The starting design was a 91-residue minibinder directed against a PadR family transcriptional regulator from Lachnospiraceae.

Target sequence: MELKDKFRKGLMDMLVLKVLSRKDSYAYQIAQTLENVSQNAVTFAVPSMYPLLNRLQRQGFVSSYFLDDPKHRERVYYHIEPAGREQLDLLTEAYSKVKNGVEAILNYSISDMDE

Starting binder sequence: DNFEDLSPELQKQYKEIEKAYKDLIKALGNKKDDKKKIRDAFDAFANEGPAAYSAYLLNQVMDVKADVKDPDAKKAAEEMIKALKKFILSQ

Backbone model:
């Protein structure tokens, strides 16, 4: 029961942490990566990303910094911390179990249940 | 996370951001699109959570700074950026 509730909230957490596990990013880049990699199946309004990122930061899963590089537009960047990588692993395992269960339900046959 | 939940130091910095916001809106003059962008971001910051939305507001001000050519608007944006960075670093 507790994991199912965390899974629902943590789907967005899992996906954002996954993007940051590959590369430090600012909120727009995270939203664009989600859209591009999923071929628009996963969309996320950029302003709504900020409360999620703030919560992940308060939980110690990510940190933020200002990129002060003359060649780039200055932004708030996010970095996944070791605790965030552990959380990503936990969320990914929980997701895999639920996904496999859903697939089993969607594909079962009455003849398979005669056992 | 509203104004009353902020530490006294963060409340002081919030007031600095609010002043810089008013100066920036004034300096933007008839730039309706830039003003809307800043007003919408400040509304989220002020009403939906200063801590949660401080980085959003900062990025929107940085975008407007990069877009405007008027020196007074650039200076006002720079002051708002400075105040927001101080707020974010104090959290």
């Amino acid at each position: 029961m507790e994991l199912k509730d965390k899974f629902r909230k943590g789907l967005m957490d899992m996906l954002v942490l996954k993007v940051l596990s590959r590369k430090d990013s600012y909120a727009y880049q995270i939203a664009q990566t989600l859209e591009n990699v999923s071929q628009n199946a996963v969309t996320f309004a950029v302003p709504s990303m900020y409360p999620l990122l703030n919560r992940l930061q308060r939980q110690g899963f990510v940190s933020s910094y200002f990129l002060d590089d003359p060649k780039h537009r200055e932004r708030v960047y996010y970095h996944i911390e070791p605790a965030g990588r552990e959380q990503l692993d936990l969320l990914t395992e929980a997701y895999s179990k639920v996904k496999n269960g859903v697939e089993a339900i969607l594909n079962y046959s009455i003849s398979d249940m005669d056992e | 996370d509203n104004f009353e939940d902020l530490s006294p130091e963060l409340q002081k910095q919030y007031k600095e951001i609010e002043k810089a916001y008013k100066d920036l809106i004034k300096a933007l003059g008839n730039k309706k699109d830039d003003k809307k962008k800043i007003r919408d971001a400040f509304d989220a910051f002020a009403n939906e959570g200063p801590a949660a939305y401080s980085a959003y507001l900062l990025n929107q001000v940085m975008d407007v700074k990069a877009d405007v050519k008027d020196p007074d608007a650039k200076k006002a944006a720079e002051e708002m950026i400075k105040a927001l960075k101080k707020f974010i670093l104090s959290q």

The binder's third helix lay across the target's helical residues Pro47, Tyr50, Pro51 and Asn54 and reached a loop spanning Arg73 to Val76. From the fourth helix, binder Lys85, Ile88 and Leu89 gathered around target Phe66. All structures and binding effects described here, however plausible, were computed rather than measured. Each trial made substitutions in the parent, the best binder up to that point.

## Trial 1: Positions 53 and 63

With Tyr53→Val + Asp63→Ala, the modelled interface deteriorated. Valine kept contact with target Pro51 but no longer reached Tyr50, and alanine gave up the salt bridges to target Arg73 and Arg75. Binder Asn59 also lost its hydrogen bond to the backbone of target Val76. New hydrogen bonds elsewhere evidently did not compensate.

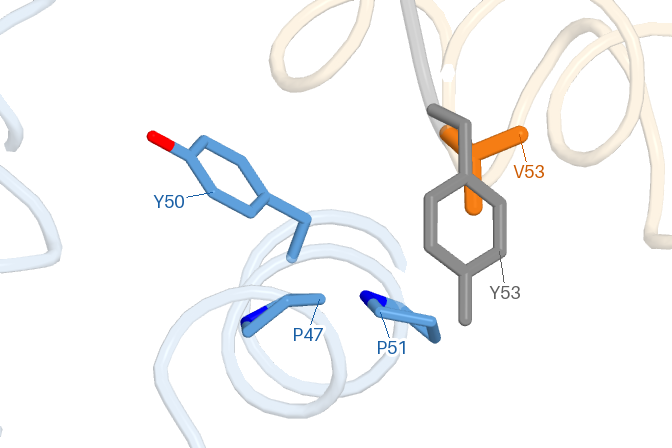
Tyr53→Val near target Pro47, Tyr50 and Pro51, with the old side chain in gray, the new one in orange and target residues in blue. In every panel, a dashed line is a polar contact in that particular model; some don't hold up in repeat predictions, and the text doesn't count them.

## Trial 2: Positions 51 and 62

Ala51→Leu + Met62→Phe made the modelled interaction much stronger, and this design became the parent. Methionine had rested against target Glu74 alone, whereas the phenyl ring also covered Arg75, plausibly because a flat face suits the aliphatic stems of these charged residues. Position 51, previously just grazing target Asn54, now hydrogen-bonded to it through the binder backbone, and binder Lys65 gained a salt bridge with target Glu74. The two substitutions' shares were not separated.

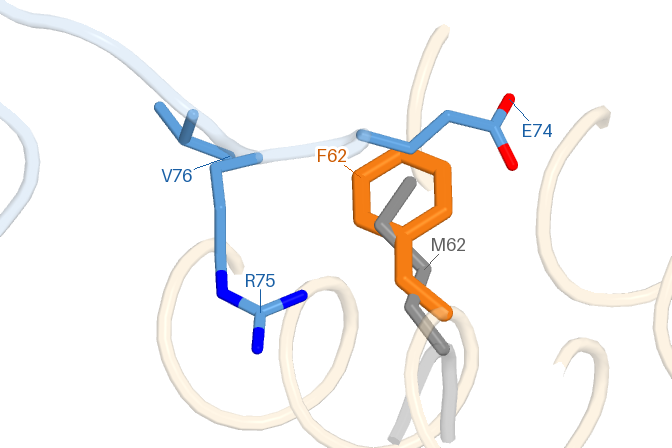
Met62→Phe beside target Glu74, Arg75 and Val76.

## Trial 3: Position 59

Asn59→Lys caused a large deterioration of the modelled interface. Asparagine had hydrogen-bonded to target Tyr50 and the Val76 backbone while packing against Arg75 and Val76. Lysine merely brushed Tyr50, and binder Leu58 and Phe62 each lost a contact. A long cation probably fitted poorly in this site next to an arginine.

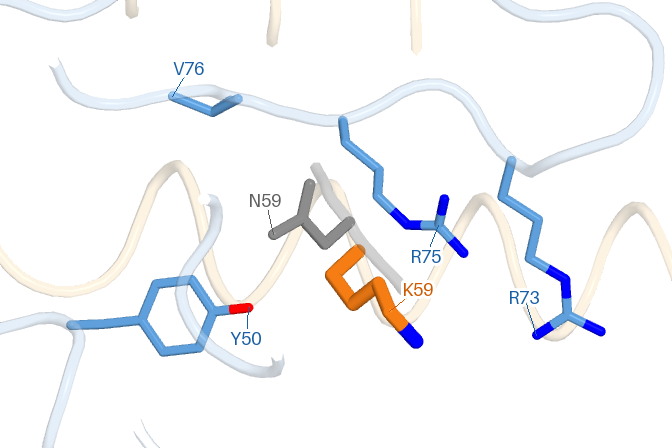
Asn59→Lys with target Tyr50, Arg73, Arg75 and Val76.

## Trial 4: Positions 62 and 88

The modelled interaction became much weaker with Phe62→Arg + Ile88→Tyr. Arginine formed a salt bridge and a hydrogen bond with target Glu74 but left Arg75. Tyrosine kept isoleucine's contact with target Phe66, adding Val76 and a hydrogen bond to Ser64. These gains may have been outweighed nearby, where binder Leu58 and Asn59 lost contacts with the target loop.

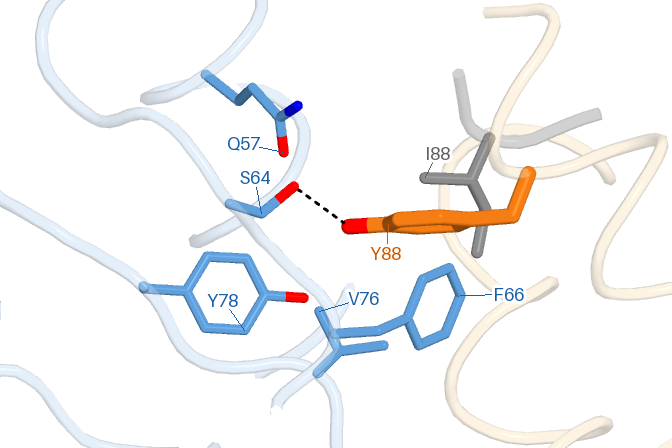
Ile88→Tyr among target Gln57, Ser64, Phe66, Val76 and Tyr78.

## Trial 5: Positions 52 and 63

Ala52→Met + Asp63→Glu weakened the modelled interaction. Methionine, like alanine, touched only target Pro51. Aspartate had paired with both target Arg73 and Arg75, but the longer glutamate held only Arg75, a possible source of the loss.

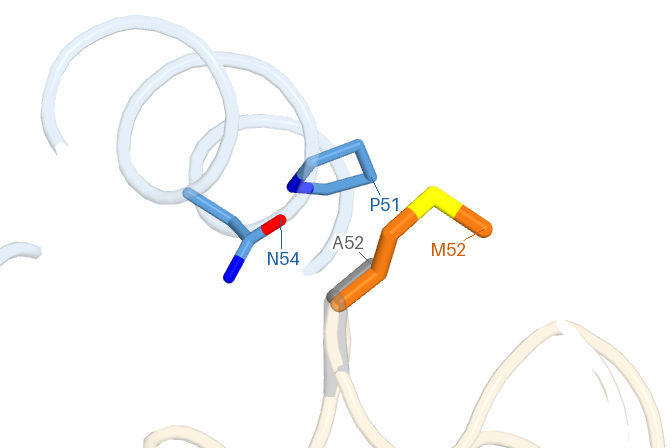
Ala52→Met near target Pro51 and Asn54.

## Trial 6: Position 52

After Ala52→Tyr, the modelled interface deteriorated. The ring retained alanine's contact with target Pro51 and extended to Asn54, so the contacts did not explain the decline.

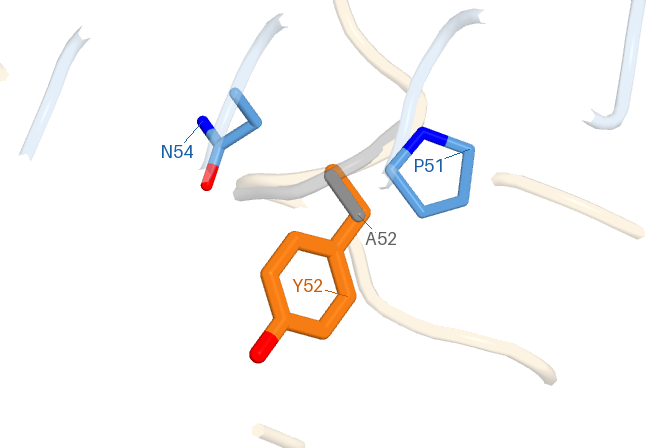
Ala52→Tyr beside target Pro51 and Asn54.

## Trial 7: Position 59

Asn59→Ile left the modelled interaction far weaker. Isoleucine still packed against target Arg75 and Val76 but could not supply asparagine's hydrogen bonds to Tyr50 and the Val76 backbone. Binder Ala55 and Leu58 also separated from target Val76. Filling this site was apparently insufficient without a polar group.

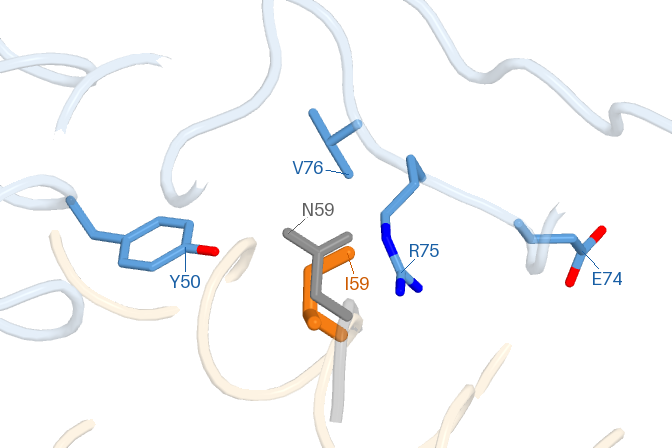
Asn59→Ile with target Tyr50, Glu74, Arg75 and Val76.

## Trial 8: Position 51

With Leu51→Asn, the modelled interface was essentially unchanged, and the parent was retained. Both residues hydrogen-bonded to target Asn54 through their own backbone, which suggested that the leucine side chain was not essential.

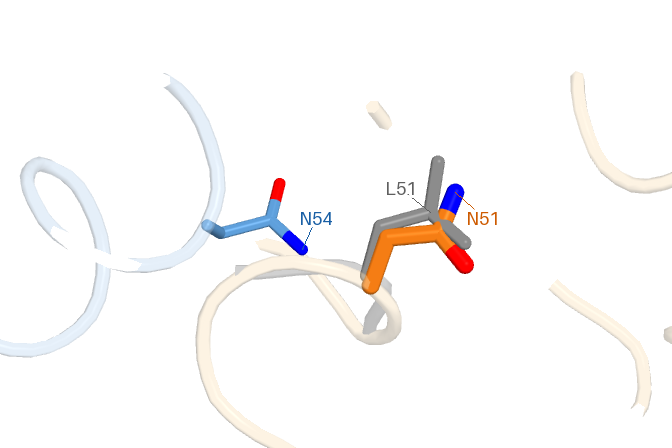
Leu51→Asn next to target Asn54.

## Trial 9: Positions 51 and 58

Leu51→Thr + Leu58→Ala produced a weaker modelled interaction. Threonine preserved the backbone hydrogen bond to target Asn54. Binder Leu58 had spanned target Phe66 and Val76, whereas alanine hardly reached Val76. This lost hydrophobic packing was the likelier cause, although it was not tested alone.

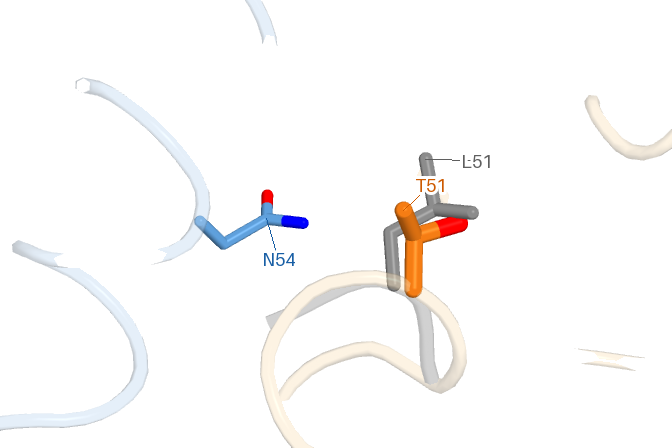
Leu51→Thr next to target Asn54.

## Trial 10: Position 89

Leu89→Asn left the modelled interaction about as strong as before and was not adopted. Leucine had packed against target Phe66, while asparagine only skimmed it, implying that this contact contributed little.

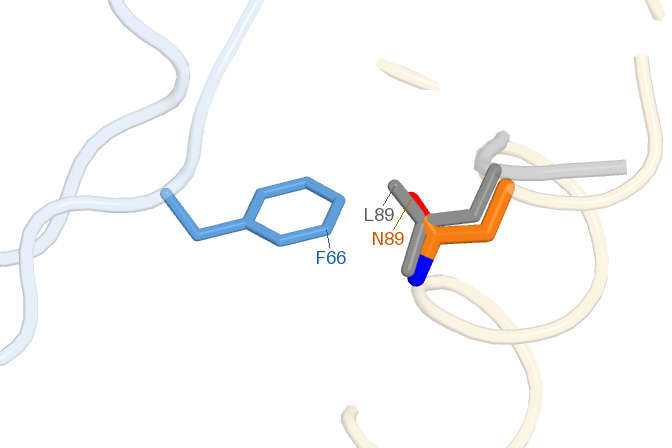
Leu89→Asn near target Phe66.

## Trial 11: Positions 51 and 62

The modelled interface deteriorated sharply with Leu51→Asp + Phe62→Met. Aspartate exchanged the backbone hydrogen bond to target Asn54 for a salt bridge with target Arg58, and methionine kept Glu74 but lost Arg75. Binder Lys65 also released target Glu74. The interface gains of trial 2 were thus undone, and new salt bridges from binder Asp67 and Lys85 did not make up for them.

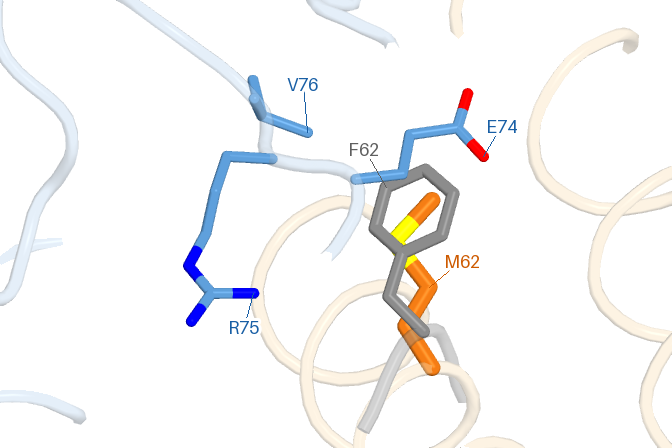
Phe62→Met beside target Glu74, Arg75 and Val76.

## Trial 12: Position 56

Tyr56→Ile made the modelled interaction weaker. Tyrosine had covered target Pro47 and Tyr50, but the shorter isoleucine reached only Tyr50, and several salt bridges to the target loop rearranged. Aromatic rings often pack well on proline, so losing that contact may have been costly.

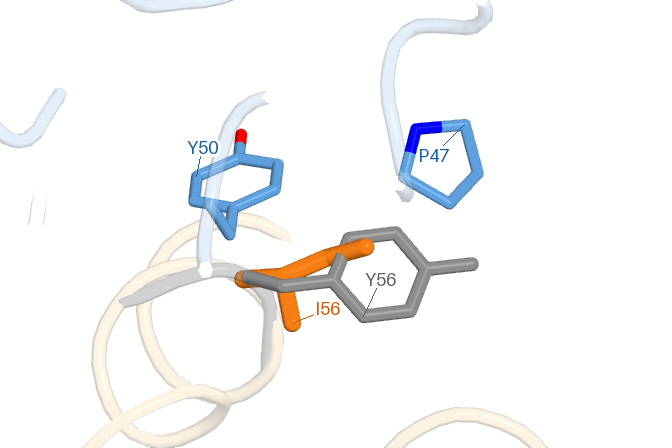
Tyr56→Ile near target Pro47 and Tyr50.

## Trial 13: Positions 56 and 88

With Tyr56→Ile + Ile88→Asp, the modelled interface deteriorated severely. The binder could not be placed reliably, so no new contacts could be assigned. Because Tyr56→Ile alone had cost less, the further loss probably came from putting a charge where isoleucine had packed against target Phe66.

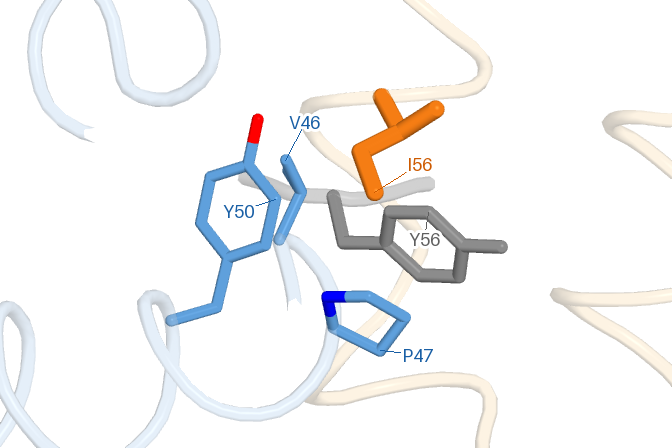
Tyr56→Ile with target Val46, Pro47 and Tyr50.

## Trial 14: Positions 62 and 65

Phe62→Lys + Lys65→Asn greatly weakened the modelled interaction. The new lysine formed a salt bridge and a hydrogen bond with target Glu74 but lacked the ring's contact with Arg75. Asparagine lost position 65's salt bridge to Glu74 and found no stable partner. As in trial 4, a cation at 62 accompanied the separation of binder Leu58 from target Val76.

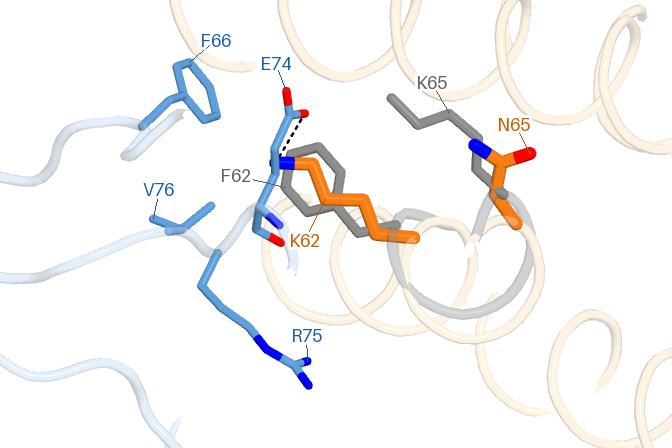
Phe62→Lys + Lys65→Asn near target Phe66, Glu74, Arg75 and Val76.

## Trial 15: Positions 56 and 85

Tyr56→Trp + Lys85→Tyr gave a much weaker modelled interaction. Tryptophan still lay against target Pro47 and Tyr50, and tyrosine, like lysine, against Phe66. The unchanged contacts offered no explanation and implicated neither substitution in particular.

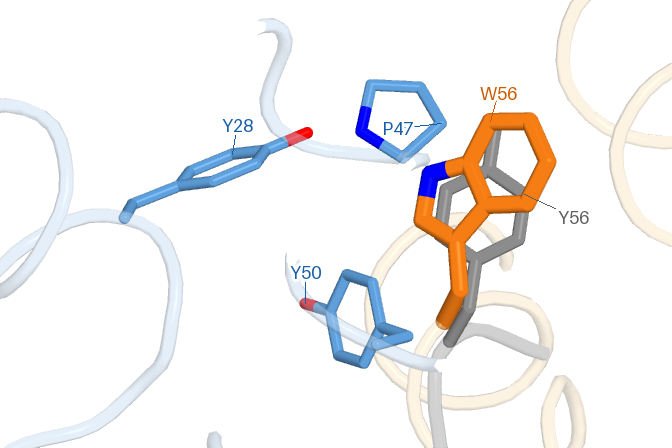
Tyr56→Trp with target Tyr28, Pro47 and Tyr50.

## Trial 16: Position 59

With Asn59→Asp, the modelled interface improved, and this design became the parent. Aspartate kept the hydrogen bonds to target Tyr50 and the Val76 backbone, along with the packing against Arg75 and Val76, and added packing against Tyr50. Its carboxylate, similar in shape to the amide, may have accepted hydrogen bonds better and suited the nearby positive charge of Arg75.

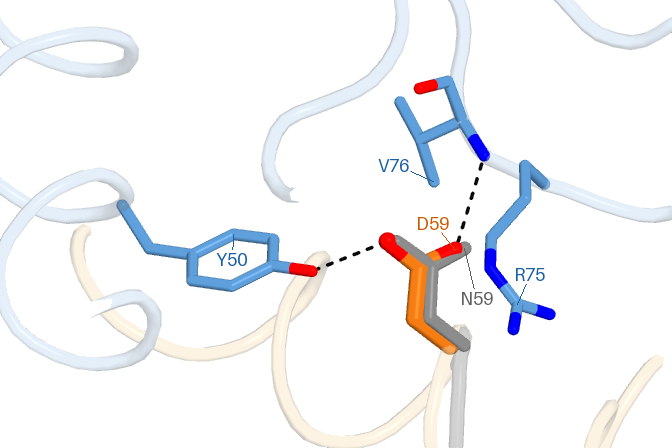
Asn59→Asp among target Tyr50, Arg75 and Val76.

## Trial 17: Position 52

Ala52→Arg had no appreciable effect on the modelled interaction and was not kept. Arginine added target Asn54 to alanine's contact with Pro51, while binder Gln91 lost its hydrogen bond to Asn54. The two changes may have offset each other.

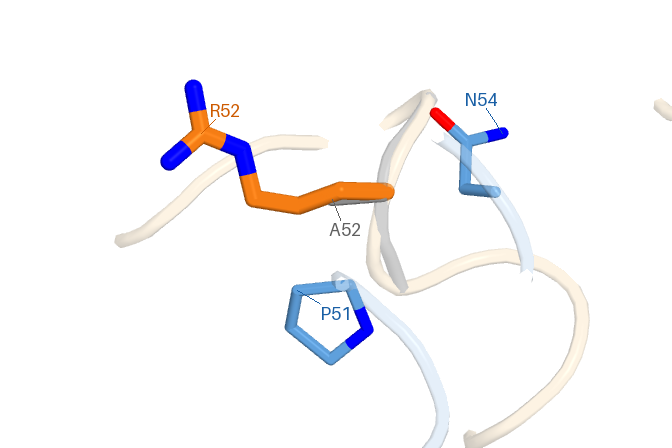
Ala52→Arg beside target Pro51 and Asn54.

## The final design and the target's preferences

The best design came from trial 16 and carried Ala51→Leu + Asn59→Asp + Met62→Phe. Its interface was predicted with confidence, and its modelled interaction was much stronger than that of the starting design.

Final binder sequence: DNFEDLSPELQKQYKEIEKAYKDLIKALGNKKDDKKKIRDAFDAFANEGPLAYSAYLLDQVFDVKADVKDPDAKKAAEEMIKALKKFILSQ

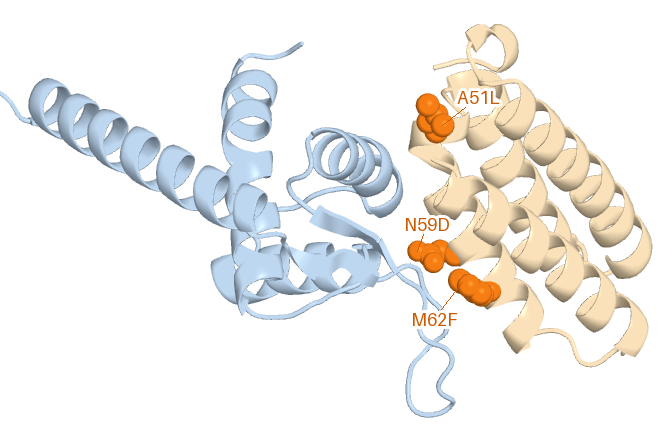
The whole final complex, with the target in pale blue, the binder in pale orange and the Leu51, Asp59 and Phe62 side chains as orange spheres.

The predictions favored a short hydrogen-bond acceptor at binder position 59, between target Tyr50 and the Val76 backbone, with aspartate ahead of asparagine. They also favored tyrosine at 56, covering target Pro47 and Tyr50. Evidence from paired substitutions supported phenylalanine at 62 across target Glu74 and Arg75, aliphatic packing from Leu58 and Ile88 around target Phe66, and Asp63 facing target Arg75. Positions 51 and 89 tolerated asparagine, while 52 tolerated arginine but did worse with tyrosine.

The predictions argued against lysine or isoleucine at 59 and, less directly, against a cation at 62 or an acid at 88. Added bulk and new salt bridges did not reliably help, and the favored designs kept binder residues 58, 59 and 62 seated together against the target's Glu74–Val76 loop.